# Mutating a minibinder against a Kaiserbacteria SET domain protein

The target, a SET domain-containing protein from Candidatus Kaiserbacteria: MSSEPHAVRPRPGLGSGLFAARRFLKGEFVVEYTGERIPTSYADTLSSRYLFEVDDAWTIDAGEERHKGRFVNHSCAPNCEASARGGRIFIHAARAIAAGEELTIDYGDEYFDEFIRPVGCKCRQCSEQ

The starting design, an 86-residue minibinder: QNILKMYENVLNGEADDPNILLRMLRLFRANPLKYEPYVPIMEELLEKKKKEKEELGEEDPEIDYAIKMGERLIEILKEAIAKAKQ

Structure prediction before any mutation:
């Protein structure tokens, strides 16, 4: 019995992802990458998995599982877009999204150029598209 | 700082996580000489992972990808060290 707009689901061999539980319209708010806002210099001392650097000053620590934004995975053909505002990361639909689709973003040129291009893309979104 | 733990995490299931990879990239490039002593240890961990793959006797795309990503991270660090010494 879920009224939530999205749900965390396992992805075989790739951990968990965040999936649309209902339709989203282009431009609609989907989820915020929530977490404890910590100085980036402090975040650099941690080994935690879910540290999202907002800028040189601030990083979001989404270490607790209640932070659903941490489950939004990378895709080379994403259906969402992340944007920074006021030290926070908001994720909006970049196109219409059907219920059941995995919600994905492009983690940026640095991630693509340094890891995806030279190593290859194994992300489930690329495999399913 | 737990850079070796982060590297082990990449080798053991987090190789598809952009956040840990980007974090390591930025740490290595900001202070490559700080992490230079860790290169032999990272290489040892990588070789141990490769031996585990060989001993399994099965194809496992997750392990293959983790090894490739582990190699890429060492390459990134070595490139940053070389650049810092120019």

The site ran from target D44–E53 to a largely helical stretch around Y107–V119. Binder helix 2 spanned both regions, helix 4 lay against target F115 and V119, and the loop before helix 2 reached target R11 and R49.

Nothing was measured in a lab: every structure was modelled, and every effect was judged from a computed rating of the interface. Each variant was built on the current lead, initially the starting design.

## L21→F + L25→V + E62→F

Against the current lead, predicted binding was far weaker. Binder L21 and L25 had both rested on target F115, and E62 on target G13. The variant had no reliable pose, though resizing both leucines may have spoiled the fit around F115.

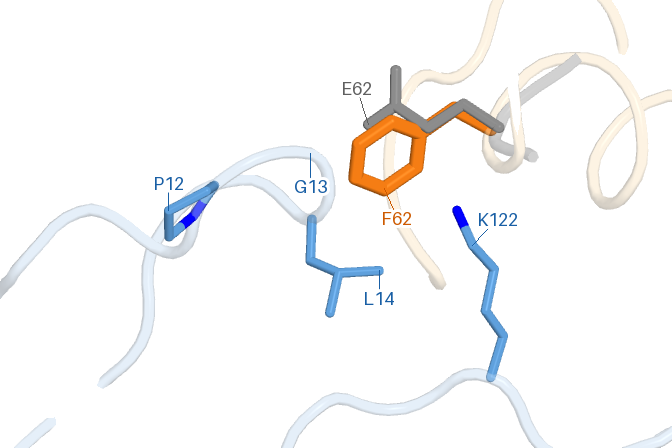
E62→F overlaid on the earlier pose near target G13, L14 and K122, with the old side chain gray, the new one orange and target residues blue. Dashes in these pictures mark polar contacts in a single prediction; the discussion ignores those that don't recur across predictions.

## Q1→W + P18→H + R23→G

Think of this set as a large predicted downgrade. Binder position 1 stayed off the target. H18 kept the proline's neighbours, target Y107 and Y111, and hydrogen-bonded to Y107, but G23 gave up target L51. Glycine also tends to destabilize helices, which may have added to the cost.

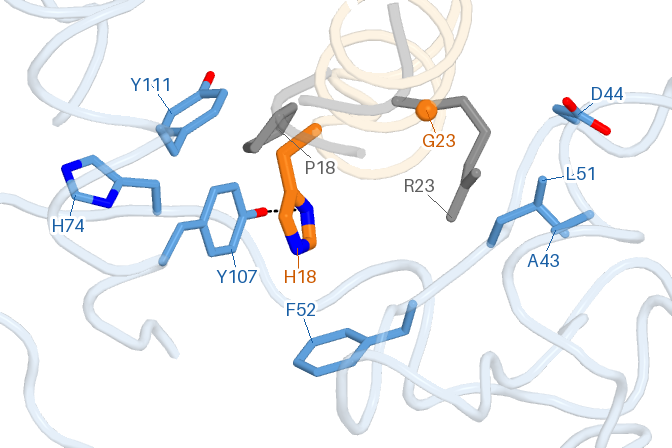
P18→H and R23→G with target L51, Y107 and Y111.

## N2→S + D16→F + R29→L

The modelled complex bound much less tightly. Binder N2 had touched target S47, while D16 and R29 had formed salt bridges with target R11 and E114. No dependable pose emerged, but neither phenylalanine nor leucine could replace those charges.

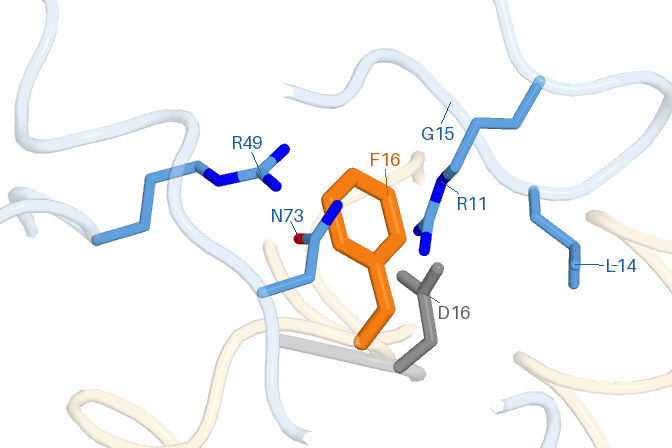
D16→F near target R11, L14 and R49.

## E62→L + M69→K + R72→Y

Predicted binding deteriorated sharply, and the pose was uncertain. Binder E62 had touched target G13, M69 had covered target F115 and V119, and R72 had paired with target E114. Putting a charge on that greasy patch while removing a salt bridge beside it plausibly hurt.

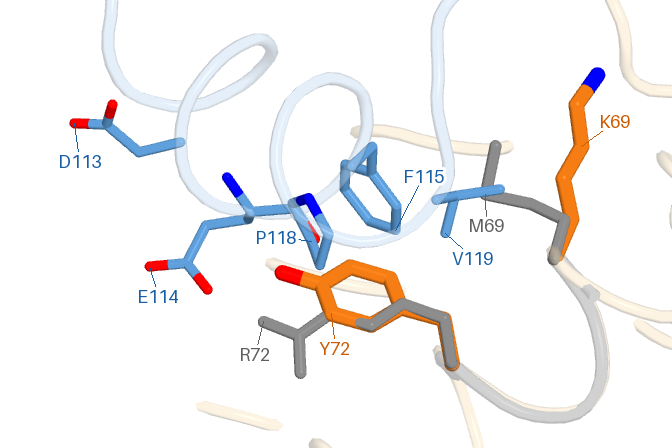
R72→Y and M69→K overlaid on the earlier pose by target E114, F115 and V119.

## R23→K + R29→F + I76→L

This variant underperformed the lead in predicted binding. Binder K23 moved from target L51 to A43 and D44, and L76 kept the contact with target F115. F29 found no lasting partner, so the lost bridge to target E114 was one suspect; binder D17 also lost its bridge to target R49.

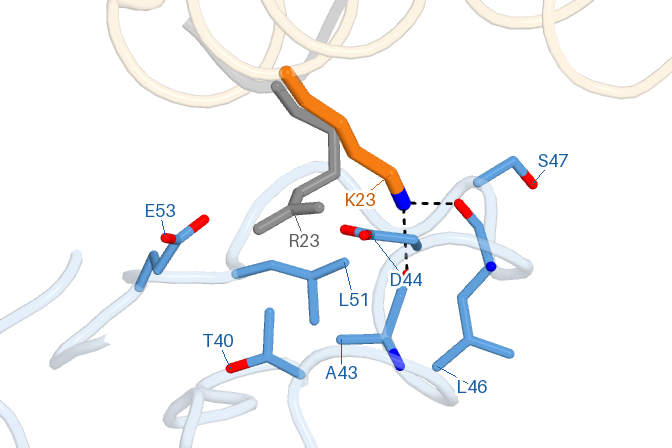
R23→K among target A43, D44 and L51.

## R23→S + R29→I + Y65→V

The prediction was that these mutations greatly weakened binding. With no trustworthy pose, only the old contacts offered clues. The shorter side chains probably could not reach target L51 and E114, or reproduce binder Y65's hydrogen bond to the target G120 backbone.

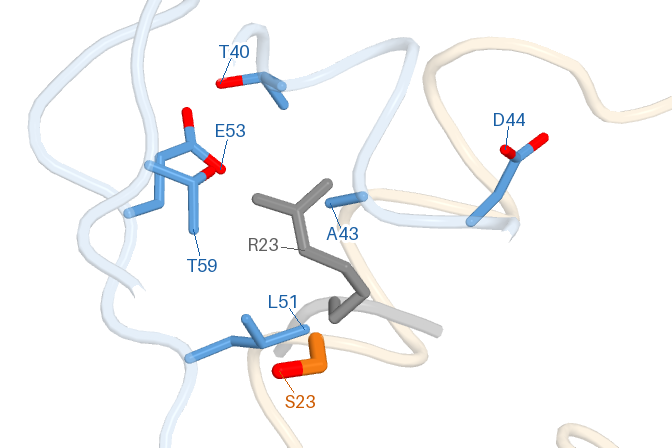
R23→S near target D44, L51 and E53.

## N19→H + L21→H + Y65→W

Next to the lead, modelled binding was much weaker. The binder's new histidines hydrogen-bonded to target Y107 and Y111, and W65 kept the bond to target G120. However, binder contacts with target S47, R49 and E110 fell away. A polar H21 may also have suited target F115 less well than leucine.

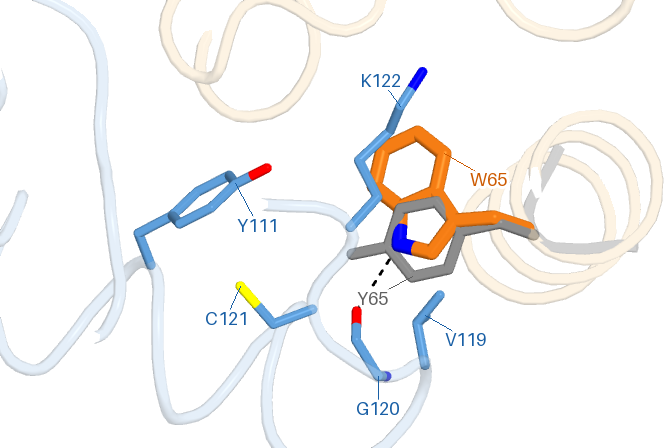
Y65→W by target V119, G120 and K122, with the old binder overlaid on the new pose.

## E62→S + M69→F + R72→Q

This trio amounted to a major predicted downgrade. Binder S62 gained a backbone hydrogen bond to target G13, and F69 still covered target F115 and V119. Q72 retained arginine's packing and backbone bond but not its salt bridge to target E114. That loss may have mattered, as may binder Y65's lost bond to target G120.

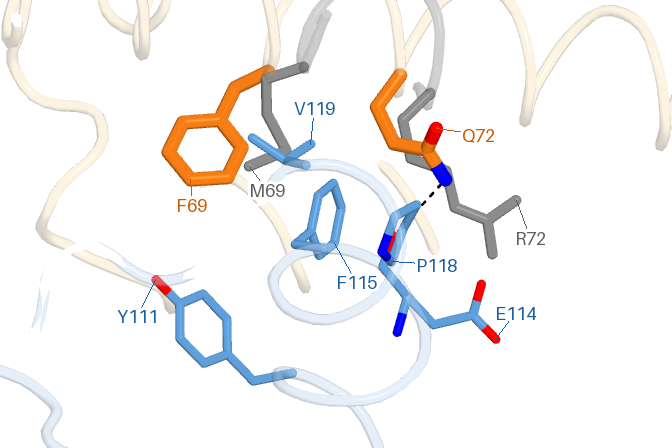
R72→Q and M69→F against target E114, F115 and V119.

## E14→G + D17→N + L25→F

The complex was predicted to hold about as tightly as the lead's. Binder G14 only grazed target R49, and N17 exchanged a salt bridge with R49 for a bond to its backbone. F25 kept leucine's partners, target E110, E114 and F115, suggesting room for a ring. Binder R29 switched its bridge from target E114 to E110.

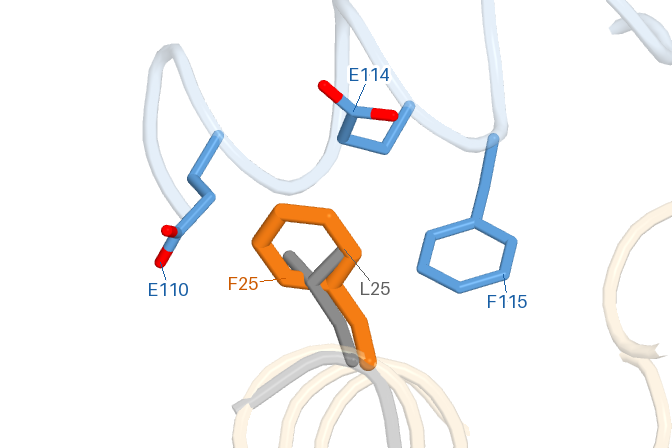
L25→F against target E110, E114 and F115.

## E14→G + D17→N + N19→H

Predicted binding stayed roughly unchanged. The two loop mutations behaved as before, while binder H19 left target L51 for the aromatic Y33, F52 and Y107, hydrogen-bonding to the last. Histidine was tolerated here, which pointed toward L21→H or Y65→W in its earlier variant.

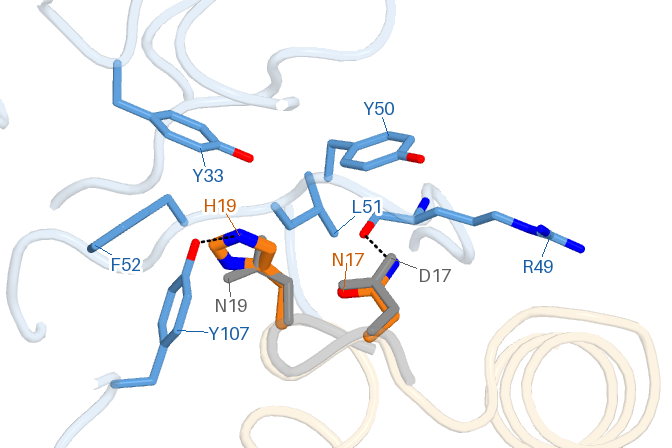
N19→H and D17→N with target Y33, R49, F52 and Y107.

## E14→Y + D16→N + I76→L

This variant far outperformed the lead in predicted binding, and all three mutations were carried forward. Binder Y14 spread over target S48 as well as R49, N16 traded the bridge with target R11 for packing on L14, and L76 added target E114 to F115. Binder D17 lost its R49 bridge but bonded to the target Y50 backbone. Broader packing seemed to outweigh the lost charge pairs, though no mutation was tested alone.

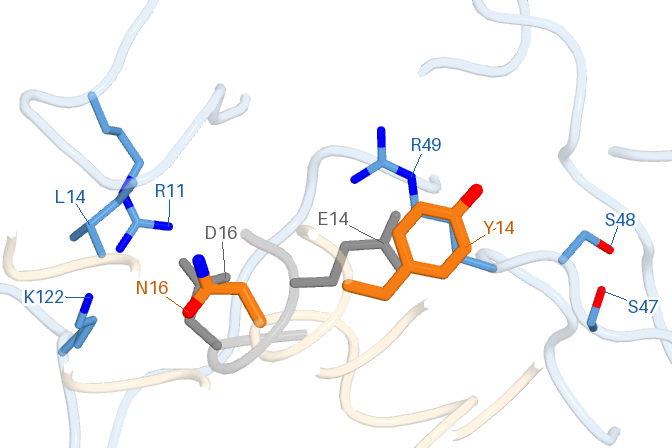
D16→N and E14→Y near target R11, L14, S48 and R49.

## L27→F + E62→N + R72→Y

These mutations were expected to weaken binding severely relative to the new lead. Binder F27 stayed on target D44, and N62 added a bond to the target G13 backbone. Y72, like glutamine earlier, preserved the packing but lost the salt bridge to target E114, again suggesting that the charge mattered.

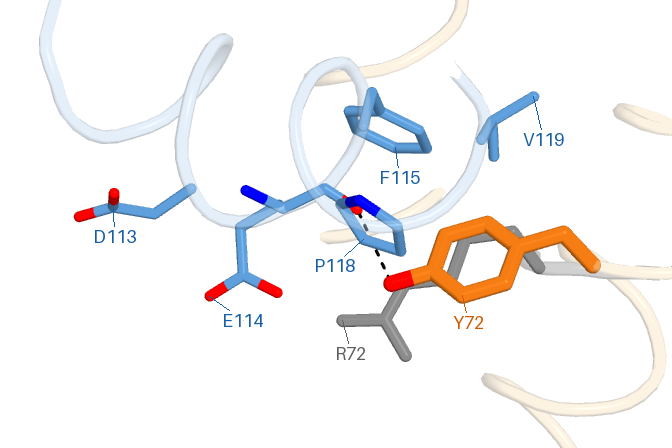
R72→Y beside target E114, F115, P118 and V119.

## N16→V + N19→F + L22→R

Compared with the lead, predicted binding was stronger, and this variant took over. Binder V16 stayed on target L14. F19 extended asparagine's contacts with target L51 and F52 to Y33, Y50 and Y107, a plausible home for a nonpolar ring. R22 left target E110, kept Y111 and bonded to the Y107 backbone. Binder D17 also regained its R49 bridge, so the credit could not be divided.

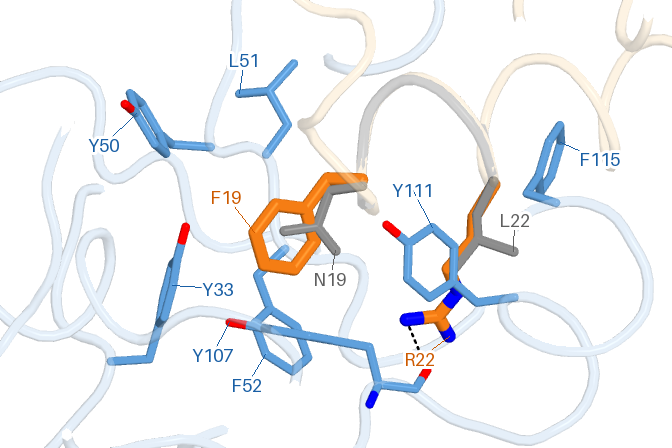
N19→F and L22→R among target Y33, Y50, F52, Y107 and Y111.

## Y14→G + F19→E + R29→L

The model treated this as a steep downgrade and settled on no clear pose. The mutations removed the binder's ring on target S48 and R49, its ring in the aromatic pocket, and its bridges to target E110 and E114. Glutamate was probably a poor match for that pocket.

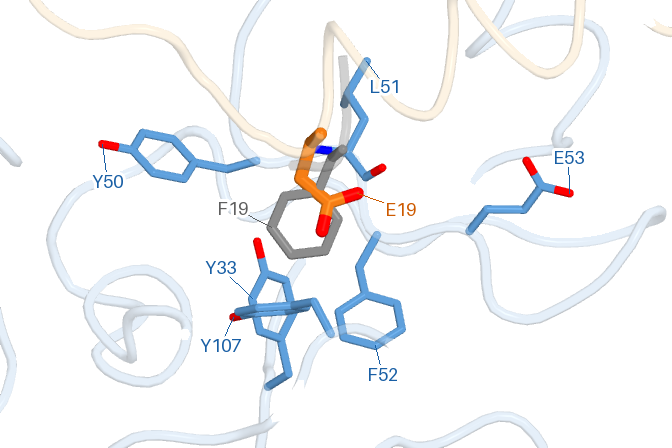
F19→E overlaid on the earlier pose among target Y33, Y50, F52 and Y107.

## R22→L + L25→Y + Y65→F

This complex bound far less tightly in the prediction. Binder L22 gave up the bond to target Y107, while Y25 kept leucine's partners. F65, lacking a hydroxyl, lost the bond to target G120 and shifted from V119 and K122 to I116. Earlier leads had carried L22, and a ring at 25 had been tolerated, making position 65 a reasonable suspect.

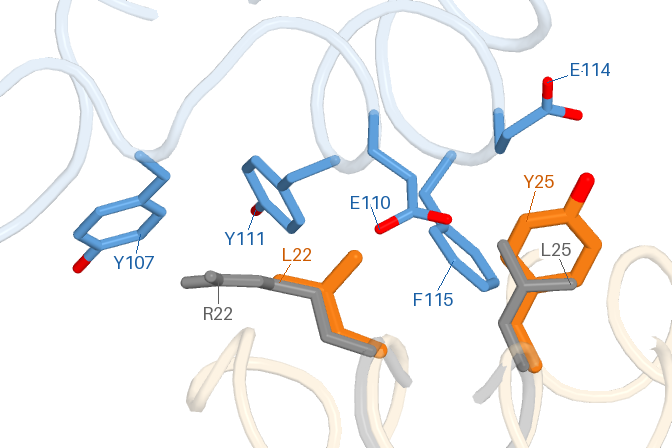
L25→Y and R22→L by target Y107, E110, Y111 and F115.

## P18→G + Y65→W + R72→Y

Computed binding fell steeply, with no reliable pose to inspect. Binder P18 had sat against target Y107 and Y111, while Y65 and R72 had gripped the stretch from target E114 to K122. Losing the proline ring and the arginine's charge may have loosened both helices.

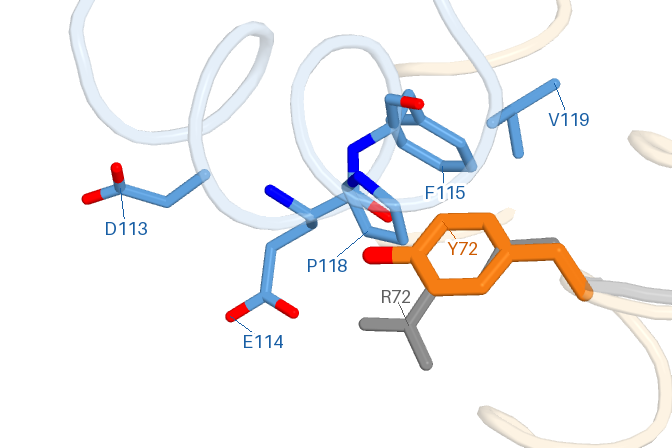
R72→Y overlaid on the earlier pose near target E114, F115 and V119.

## What this target wants

The best design combined E14→Y, D16→V, N19→F, L22→R and I76→L, and had a confidently modelled interface with far better predicted binding than the start: QNILKMYENVLNGYAVDPFILRRMLRLFRANPLKYEPYVPIMEELLEKKKKEKEELGEEDPEIDYAIKMGERLIELLKEAIAKAKQ

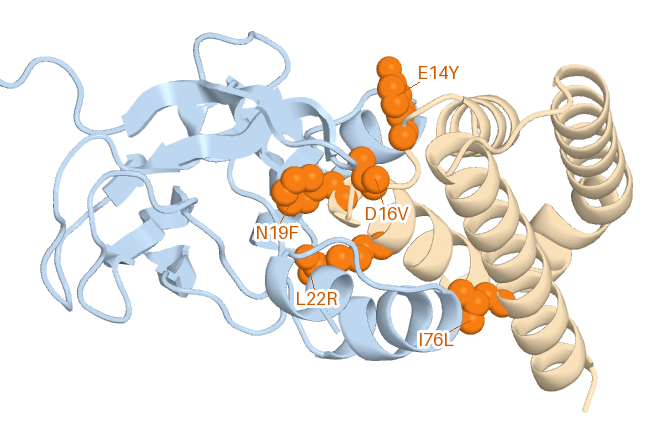
The final complex, with the target pale blue, the binder pale orange and the side chains changed from the start as orange spheres.

Because mutations came in groups, these preferences are inferences. The predictions favor a nonpolar cover for target F115 and V119, supplied by binder L21, L25, M69, L73 and L76. They favor rings at binder 14, over target S48 and R49, and at 19, in the pocket of target Y33, Y50, F52 and Y107. A small uncharged residue at 16 suited target L14, and R22 could reach the target Y107 backbone.

They also favor keeping binder arginines opposite the target's acids: R23 and R26 by D44 and E53, and R29 and R72 by E110 and E114. Binder P18 and Y65 are best retained too. Every variant that replaced one of these prolines or tyrosines, or R23, R29 or R72, had weaker predicted binding, as did those changing L21, E62 or M69. Above all, the predictions argue against stripping those positive charges or putting charged residues into the nonpolar patches.